# Mutating an antibody Fv against a NUDIX hydrolase

The surface that this antibody covered was made largely of loops, with flanking stretches of helix and strand, and it mixed acidic and basic side chains with hydrophobic ones. It belonged to a NUDIX hydrolase from the Bacteroidota/Chlorobiota group.

Target sequence: MPGYFPHFLILKLATLLYIKNSKNEFLLLERAKDPNKGLVSPPGGKLKTDIPESPFACAVREANEECGLVSDCNDWKLRGIITEFEYPALGNIMIFIMEYKKPFDTLPNEFSEGKFKFVSPENFKNYNIPETDKLFLWNFVLNNDDFFSIHIDCSVNPYKLTTEVK

Starting Fv: VH: QVQLKESGPGLVAPSQSLSITCTVSGFPLTRYDVHWVRQPPGKGLEWLGVISSSGIAAYNSALMSRLSINRDNSKSQVFLKLNSLQTDDTAIYYCARGSHDDDDYFEYWGQGTLVTVSA VL: DIQMTQSPASLSASVGETVTITCRASENIMAYLAWYQHKQGKSPQLLVYNAKYLEEGVPSRFSGSGSGTQFSLKINSLQPEDFGSYYCQHYVELPLTFGGGTKLEIK

Co-folded model of the target and the binder:
């Protein structure tokens, strides 16, 4: 068909869940499966796009499924948005940074995606933290309570980070 | 131990309806998508449709006028119905579970059930 | 719909040889590609997801590669149990489509 516009790239929507215990340690997951095997990062998952789910509904569901954390949407704060352009193998991704407003002191059971740990920020250097988490997690989440928005162009090397809202 | 098992009629006459039940165990239908795939004799694999973990169905457009997929979560069952059967609907029918990361590749498959459409 | 073109349609090789099966997508599917092994009388079995990652329990002699529109499944040091048919499948969008298959026969 002449003039037919080609297929658009798929946009994936996901949450990352930032949960702390009463000792101010973050709940992180040591990943058991590729591509991120051995990396330590927050739990989370993809939004169900056929409902569709909001990031808040997704956080409530994923926290319960992965962490046994029972919550309501009002227990979560949207801290930020990350867009990733042409992430290797996966394409375009939008990630919602969801912060749990209450302490959660229960270490969840190990499951197929990995093993949970509570990690103090002072000890992050002892763990294999993904490079993109180093760029935004520790600079934006730890140093400021404000909403943030960043864009990562993964089609270039090194990845190009743009801060949109701080 | 994730398992899926298809149960179908074997032999069906043309113009009739096909009903196949996929009984699953080892996972809740509320957490995983279930897909249907068939393989006609001597041919490759053909995707038929899916029922999502949210209970929403989507179908191969070539079949959507004749095809429905439903489920019963409490019985751990997914149902395929194909109406107005033709002889080229003869195939092995499989149900398959979508991936744990919500992508549409199939980590687990049923054993398959042969359905023959013959006058 | 996205068409998956698989080659060769059939292939004969000896135990211990290395073989490569290719799969071409009619449109960019990034790395949303899986490989399956399908032996007669059995259900398909997932080998590779996301173009290059091995499913748990799959022997390391299998490897996948590629992105975009060109993909390969490589089997090093063929074993007798590797006999059967192989299919690629994209999952970038619905409808899902499979390649036409490659029948691998061991000499």
């Amino acid at each position: 068909m002449p003039g037919y516009f080609p297929h658009f790239l798929i946009l994936k929507l996901a949450t990352l869940l930032y949960i702390k215990n009463s000792k101010n340690e973050f709940l992180l997951l040591e990943r058991a499966k590729d591509p991120n095997k051995g990396l330590v990062s927050p739990p989370g998952g993809k939004l169900k796009t056929d409902i569709p789910e909001s990031p808040f509904a997704c956080a409530v569901r994923e926290a319960n499924e992965e962490c046994g954390l029972v919550s309501d949407c009002n227990d979560w704060k949207l801290r930020g948005i990350i867009t990733e352009f042409e992430y290797p193998a996966l394409g375009n991704i939008m990630i919602f940074i969801m912060e749990y407003k209450k302490p959660f002191d229960t270490l969840p059971n190990e499951f197929s995606e990995g093993k949970f740990k509570f990690v103090s920020p002072e000890n992050f250097k002892n763990y294999n933290i993904p490079e993109t988490d180093k760029l935004f997690l520790w600079n934006f989440v730890l140093n400021n309570d404000d909403f943030f928005s960043i864009h990562i162009d993964c089609s270039v090397n090194p990845y190009k980070l743009t801060t949109e809202v701080k | 131990q994730v398992q899926l098992k298809e149960s179908g009629p074997g032999l069906v006459a043309p113009s009739q309806s096909l009903s196949i039940t996929c009984t699953v165990s080892g996972f809740p239908l509320t957490r995983y998508d279930v897909h249907w795939v068939r393989q006609p004799p001597g041919k490759g694999l053909e995707w038929l449709g899916v029922i999502s973990s949210s209970g929403i169905a989507a179908y191969n457009s070539a079949l959507m006028s004749r095809l429905s997929i439903n489920r019963d979560n409490s019985k751990s069952q997914v149902f395929l119905k194909l109406n107005s059967l033709q002889t080229d609907d003869t195939a092995i029918y499989y149900c398959a579970r979508g991936s744990h990361d919500d992508d549409d590749y199939f980590e687990y498959w049923g054993q398959g059930t042969l359905v023959t459409v013959s006058a | 719909d996205i068409q998956m073109t698989q080659s060769p349609a059939s292939l004969s090789a000896s135990v211990g040889e290395t073989v490569t099966i290719t799969c071409r997508a009619s449109e960019n599917i990034m790395a949303y590609l899986a490989w399956y092994q399908h032996k007669q009388g059995k259900s398909p079995q997932l080998l590779v997801y996301n173009a290059k990652y091995l499913e748990e329990g799959v022997p390391s002699r299998f490897s996948g590669s590629g992105s975009g529109t060109q993909f390969s499944l490589k089997i090093n040091s063929l074993q007798p149990e590797d006999f059967g048919s192989y299919y690629c499948q994209h999952y970038v969008e619905l409808p899902l489509t499979f390649g036409g298959g490659t029948k691998l026969e061991i000499k």

All structures and outcomes described here came from computational prediction, and none was measured in an experiment. Antibody residues carry the prefix VH or VL and are numbered sequentially along each chain, while residues without a prefix belong to the target. Each trial mutated the best design so far, called the incumbent, and was compared with it.

Trial 1. VH H100Y replaced a CDR-H3 histidine that lay against the target's K33. The variant was predicted to bind more tightly and became the incumbent. The tyrosine hydrogen-bonded to E66 and nestled against E66, F111 and E113. The antibody also shifted, bringing VH D101 near the like-charged E113 and breaking a backbone hydrogen bond between VL A31 and A89. A ring that could pack while offering its hydroxyl to a carboxylate probably outweighed those costs.

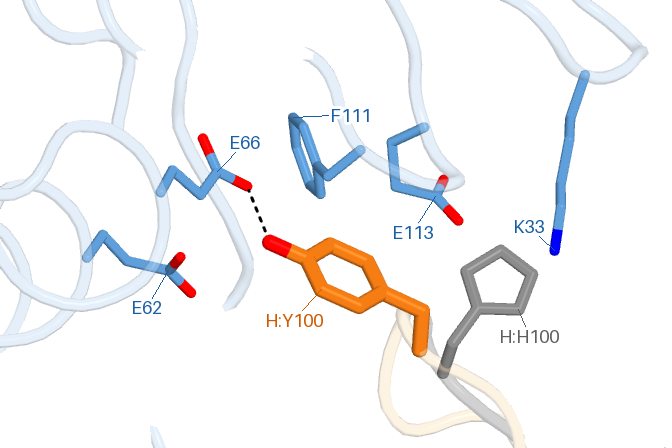
VH H100Y with target K33, E62, E66, F111 and E113, showing the old side chain in gray, the new one in orange and the target's residues in blue. These views use one predicted model apiece and draw its polar contacts as dashes; some don't hold up in repeat predictions, and the text doesn't count them.

Trial 2. VH S54T was paired with VL Y53L. The CDR-H2 serine had hydrogen-bonded to D50 and touched I51, while the CDR-L2 tyrosine had rested on D34 and P35. The pair was predicted to weaken binding and was dropped. Both replacements kept those contacts, and the threonine also reached K48, but VH R31 now sat near that same positive lysine. Repulsion there, or the smaller surface of leucine, may have contributed.

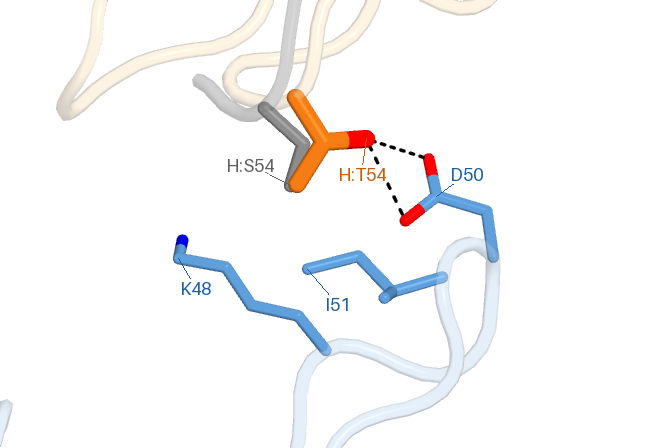
VH S54T beside target K48, D50 and I51.

Trial 3. VL M30I changed a CDR-L1 methionine that touched I10, and VL E93I changed a CDR-L3 glutamate that had contacted H7 at the start but had no stable partner in the incumbent. Together they were predicted to strengthen binding, and both were carried forward. VL I30 settled against A89, L90 and G91, VL I93 met F8, and VL V92 gained contact with I10. Better coverage of these nonpolar loops was the likely benefit, although neither mutation was tested alone.

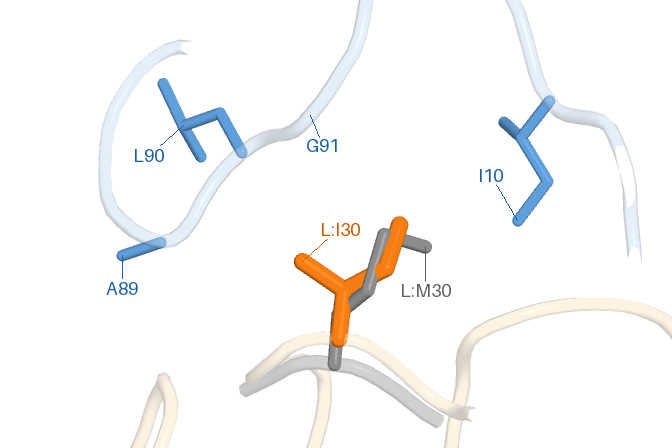
VL M30I with target I10, A89, L90 and G91.

Trial 4. VH R31N replaced a CDR-H1 arginine that formed a salt bridge with E65, and VL A31I enlarged a CDR-L1 alanine lying against A89. This design was predicted to bind far more weakly, so the incumbent stood. It could not be placed reliably on the target, which left its contacts unknown. Loss of the charge pair and crowding by the branched isoleucine were both plausible causes.

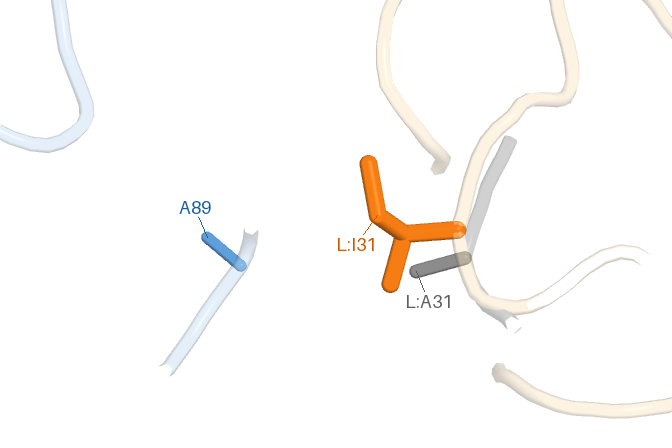
VL A31I next to target A89.

Trial 5. VH P28S altered a CDR-H1 proline with no lasting contact to the target. Predicted binding was essentially unchanged, and the mutation was not kept. The serine found no partner either, and added packing between VH R31 and E65 made no evident difference. The position seemed to lie outside the working interface.

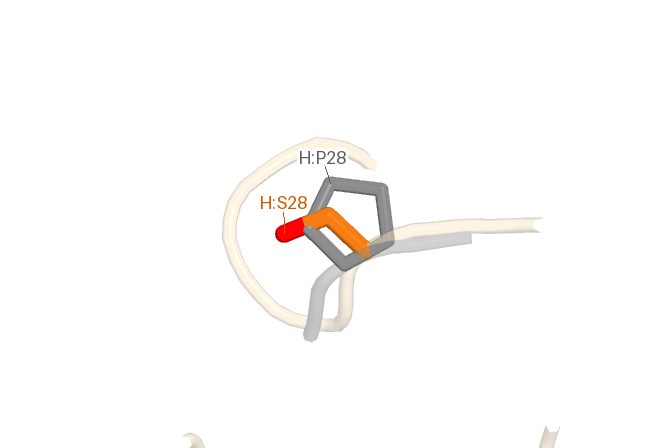
VH P28S, with no target residue near enough to be drawn.

Trial 6. VH Y100F and VH D101L changed neighbors in CDR-H3. The tyrosine had hydrogen-bonded to E66 and packed with it, F111 and E113, while the aspartate had sat near E113 and bonded to K46 through its backbone. The mutations were predicted to weaken binding greatly and were discarded. Leucine preserved the backbone bond, but phenylalanine retained only the E113 contact. This suggested that the hydroxyl helped seat the ring, though the leucine may have carried its own cost.

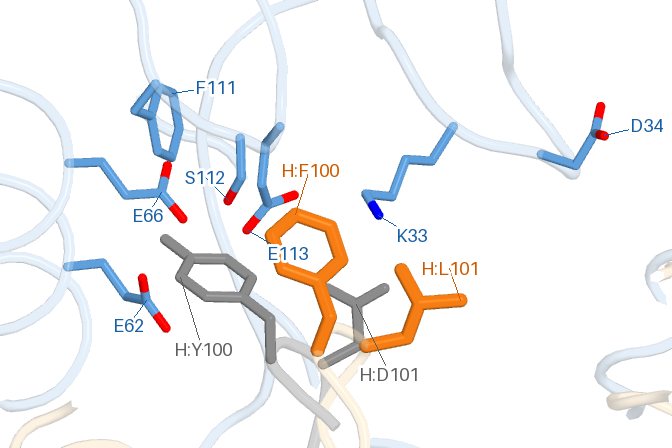
VH Y100F and VH D101L among target residues including K33, E66, F111 and E113.

Trial 7. VH D103G removed a CDR-H3 side chain that formed a salt bridge with K46. The resulting Fv was predicted to bind more weakly and was set aside. Glycine only grazed the lysine. With no second mutation involved, the lost charge pair was the simplest explanation, perhaps compounded by a more flexible loop.

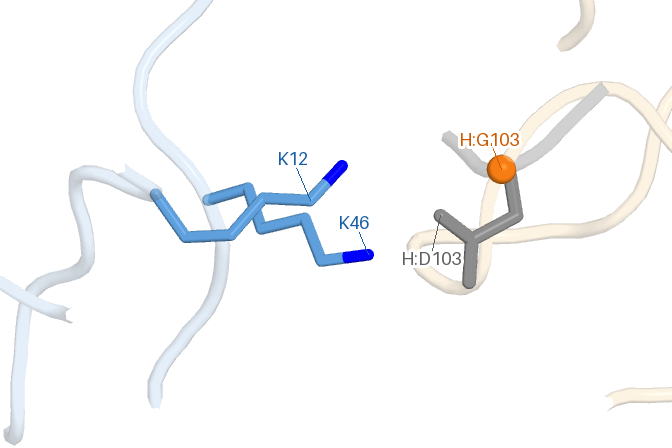
VH D103G with target K12 and K46.

Trial 8. VL Y32D replaced a CDR-L1 tyrosine that leaned on K12 and L90 and hydrogen-bonded to the L90 backbone. The variant was predicted to bind about as tightly as the incumbent, which stayed in place. The aspartate formed a salt bridge with K12. Elsewhere, VL I30 left A89, VH D101 lost its backbone bond to K46, and VH D102 approached the like-charged E62. The new charge pair apparently offset these losses, so quite different chemistry gave a similar result.

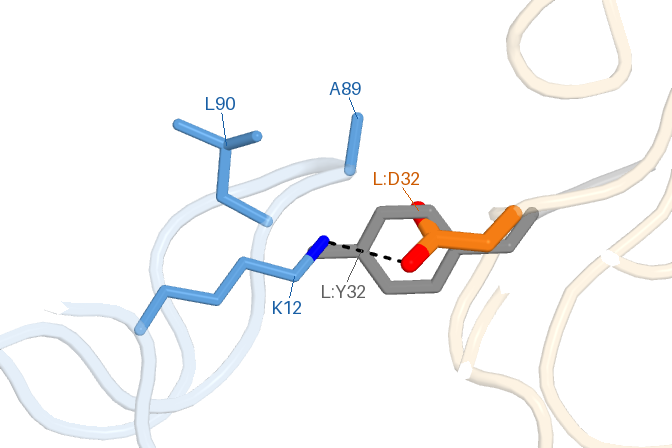
VL Y32D beside target K12, A89 and L90.

Trial 9. VH S54D changed the serine that engaged D50 and I51, and VH E107D shortened a CDR-H3 glutamate salt-bridged to K33. The combination was predicted to weaken binding sharply and went no further. No dependable model of the complex emerged. On chemical grounds, a carboxylate beside D50 could have been repelled, and the shorter acid could have fallen short of K33.

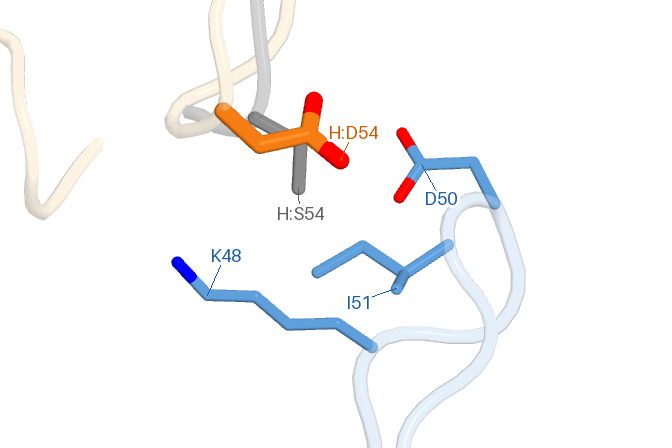
VH S54D, laid onto the earlier design's pose, with target K48, D50 and I51.

Trial 10. VH A57P changed a CDR-H2 alanine with no persistent target contact, and VH D102G removed a CDR-H3 aspartate that only brushed K46. This Fv was predicted to bind more tightly and took over as the incumbent. Neither new residue held on to the target. However, VH R31 gained a salt bridge with E62 while nearing the positive R61, and VH D101 lost its backbone bond to K46. The benefit was presumably indirect, through altered loop shape or less negative charge near an acidic surface, and it could not be assigned to either mutation.

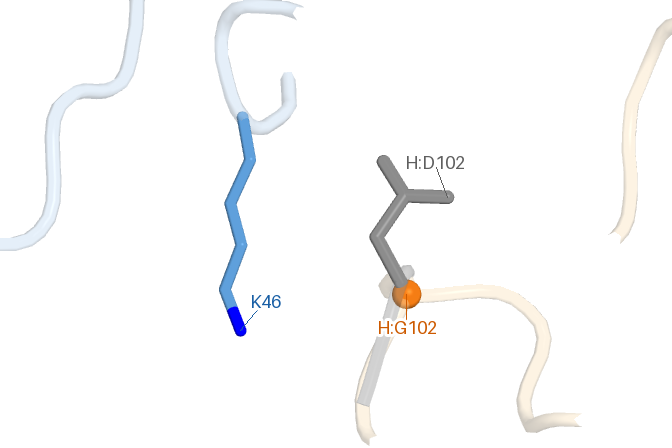
VH D102G near target K46.

Trial 11. VH S54N and VH Y100W replaced the serine at D50 and I51 and the tyrosine at E66, F111 and E113. The double mutant was predicted to bind much more weakly and was rejected. Asparagine reproduced the serine's contacts, whereas tryptophan lay against K33 and E113, without E66 or F111. VH R31 also lost E62, and VH T30 lost a backbone hydrogen bond to K48. The contacts pointed toward tryptophan as the larger problem, but this trial could not separate the two.

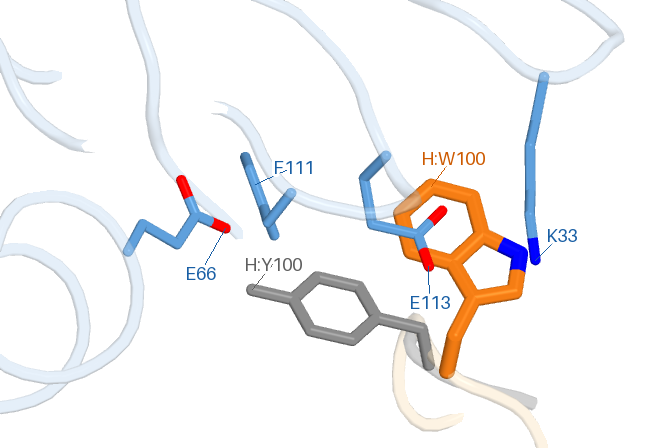
VH Y100W with target K33, E66, F111 and E113.

Trial 12. VH I56D replaced a CDR-H2 isoleucine resting on D50, and VL V92P replaced the CDR-L3 valine touching I10. These mutations were predicted to weaken binding severely, and neither was retained. The aspartate faced the negative D50, and the proline made no stable contact. The antibody shifted, breaking the hydrogen bonds from VH S54 to D50 and from the VH T30 backbone to K48. Charge repulsion and lost hydrophobic packing may both have unsettled the interface.

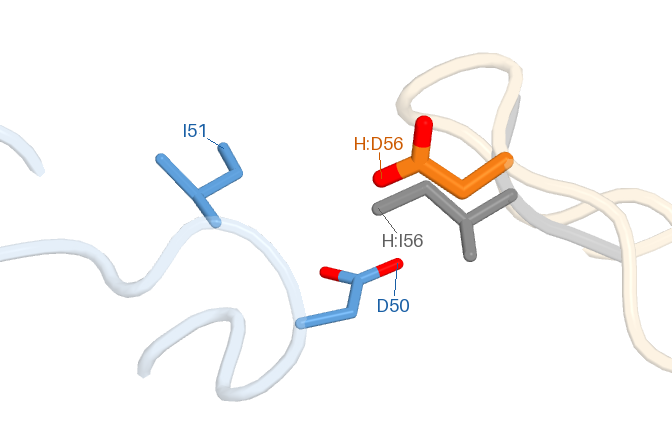
VH I56D beside target D50 and I51.

Trial 13. VH Y100H put the original histidine in place of the tyrosine at E66, F111 and E113, while VL I29Y enlarged a CDR-L1 residue with no regular target partner. The design was predicted to bind far more weakly, leaving the incumbent unchanged. The new tyrosine reached H7, but the histidine returned to K33, and VH R31 lost its bridge to E62. The added light-chain contact evidently could not compensate for the accompanying changes.

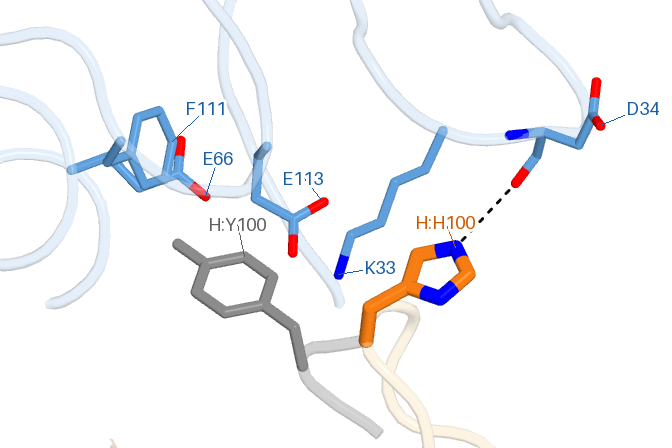
VH Y100H with target K33, D34, E66, F111 and E113.

Trial 14. VH Y100W, this time alone, replaced the tyrosine that bonded to E66 and touched F111 and E113. It was predicted to weaken binding greatly and was not adopted. Tryptophan again contacted K33 and E113. VH R31 exchanged its salt bridges with E62 and E65 for packing against E65 and a hydrogen bond to that residue's backbone. Tryptophan was thus sufficient for a loss like that in trial 11, probably because its bulkier ring could not reproduce the fit of tyrosine at E66.

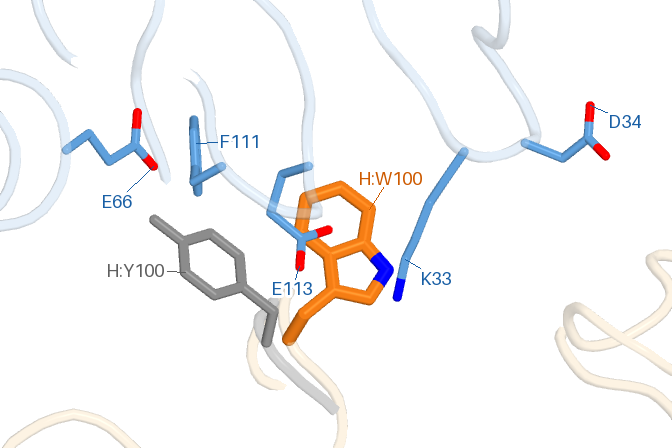
VH Y100W among target K33, D34, E66, F111 and E113.

Trial 15. VH Y100H alone replaced the same tyrosine at E66, F111 and E113. The revertant was predicted to bind more weakly, so tyrosine stayed. Histidine touched only K33, and VH R31 again lost E62. VH D101 regained its backbone bond to K46 and moved away from E113, but these gains seemed to be worth less than the tyrosine's contacts. The decline was milder than in trial 13, implying that VL I29Y had done harm there despite reaching H7.

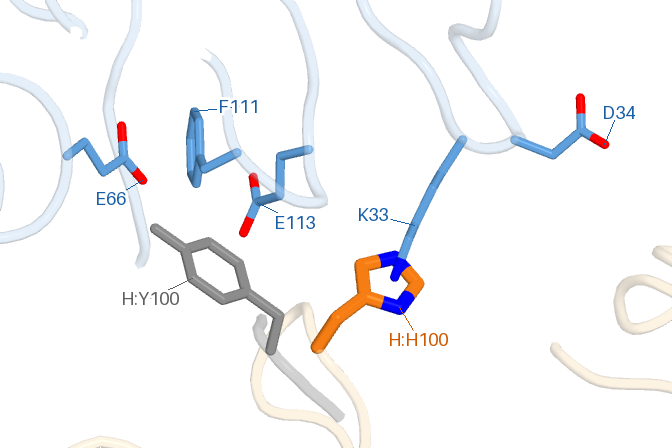
VH Y100H alongside target K33, D34, E66, F111 and E113.

Trial 16. VH R31S removed an arginine that by now formed salt bridges with E62, E65 and E66 near R61. VL Y32F accompanied it, removing the hydroxyl that bonded to the L90 backbone from the ring lying on K12 and L90. The variant was predicted to bind much more weakly and was discarded. Serine managed only a hydrogen bond to E65, while phenylalanine kept the packing without the backbone bond. Since trial 8 had tolerated losing that bond, albeit with a salt bridge in exchange, removal of the arginine was the likelier main cause.

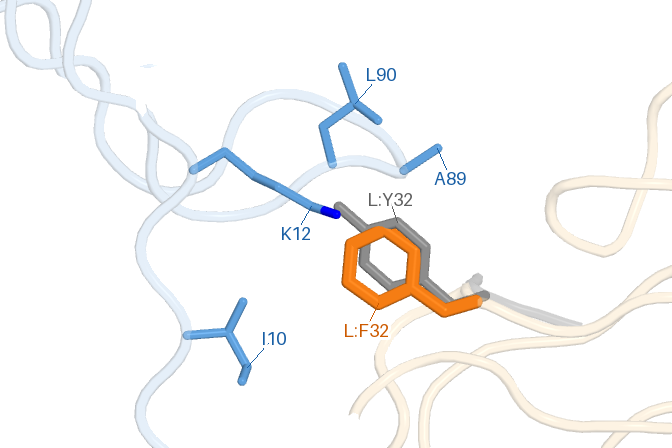
VL Y32F with target I10, K12, A89 and L90.

The best design overall was the one from trial 10, which carried VH A57P, VH H100Y, VH D102G, VL M30I and VL E93I. It was predicted to bind far more tightly than the starting Fv, and its interface was modelled with confidence.

Final Fv: VH: QVQLKESGPGLVAPSQSLSITCTVSGFPLTRYDVHWVRQPPGKGLEWLGVISSSGIPAYNSALMSRLSINRDNSKSQVFLKLNSLQTDDTAIYYCARGSYDGDDYFEYWGQGTLVTVSA VL: DIQMTQSPASLSASVGETVTITCRASENIIAYLAWYQHKQGKSPQLLVYNAKYLEEGVPSRFSGSGSGTQFSLKINSLQPEDFGSYYCQHYVILPLTFGGGTKLEIK

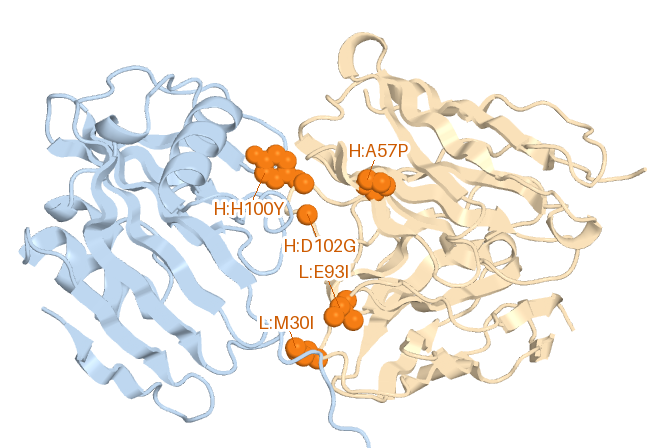
The whole final complex, with the target in pale blue, the antibody in pale orange and the side chains that differ from the start as orange spheres.

The predictions favored a binder that met the target's acidic helix with a tyrosine and an arginine. VH Y100 had the firmest support: it bonded to E66 while packing against F111 and E113, which histidine, phenylalanine and tryptophan all failed to reproduce. VH R31 supplied positive charge for E62, E65 and E66, although it was only ever replaced alongside another mutation. The target's lysines suited acidic partners, with VH D103 at K46 and, on less direct evidence, VH E107 at K33.

On the light chain, the favored designs covered F8, I10 and A89 with the aliphatic VL I30, VL A31, VL V92 and VL I93. VL position 32 accepted either a tyrosine on K12 and L90 or an aspartate paired with K12. Around D50 and I51, the best design kept the neutral VH S52, VH S54 and VH I56, while VH P57 and VH G102 helped as a pair without steady contacts of their own. The predictions argued against replacing VH Y100 or stripping the side chain from VH D103 and, more tentatively, against removing the charge of VH R31, placing acids beside D50, or adding bulk at VL positions 29 and 31.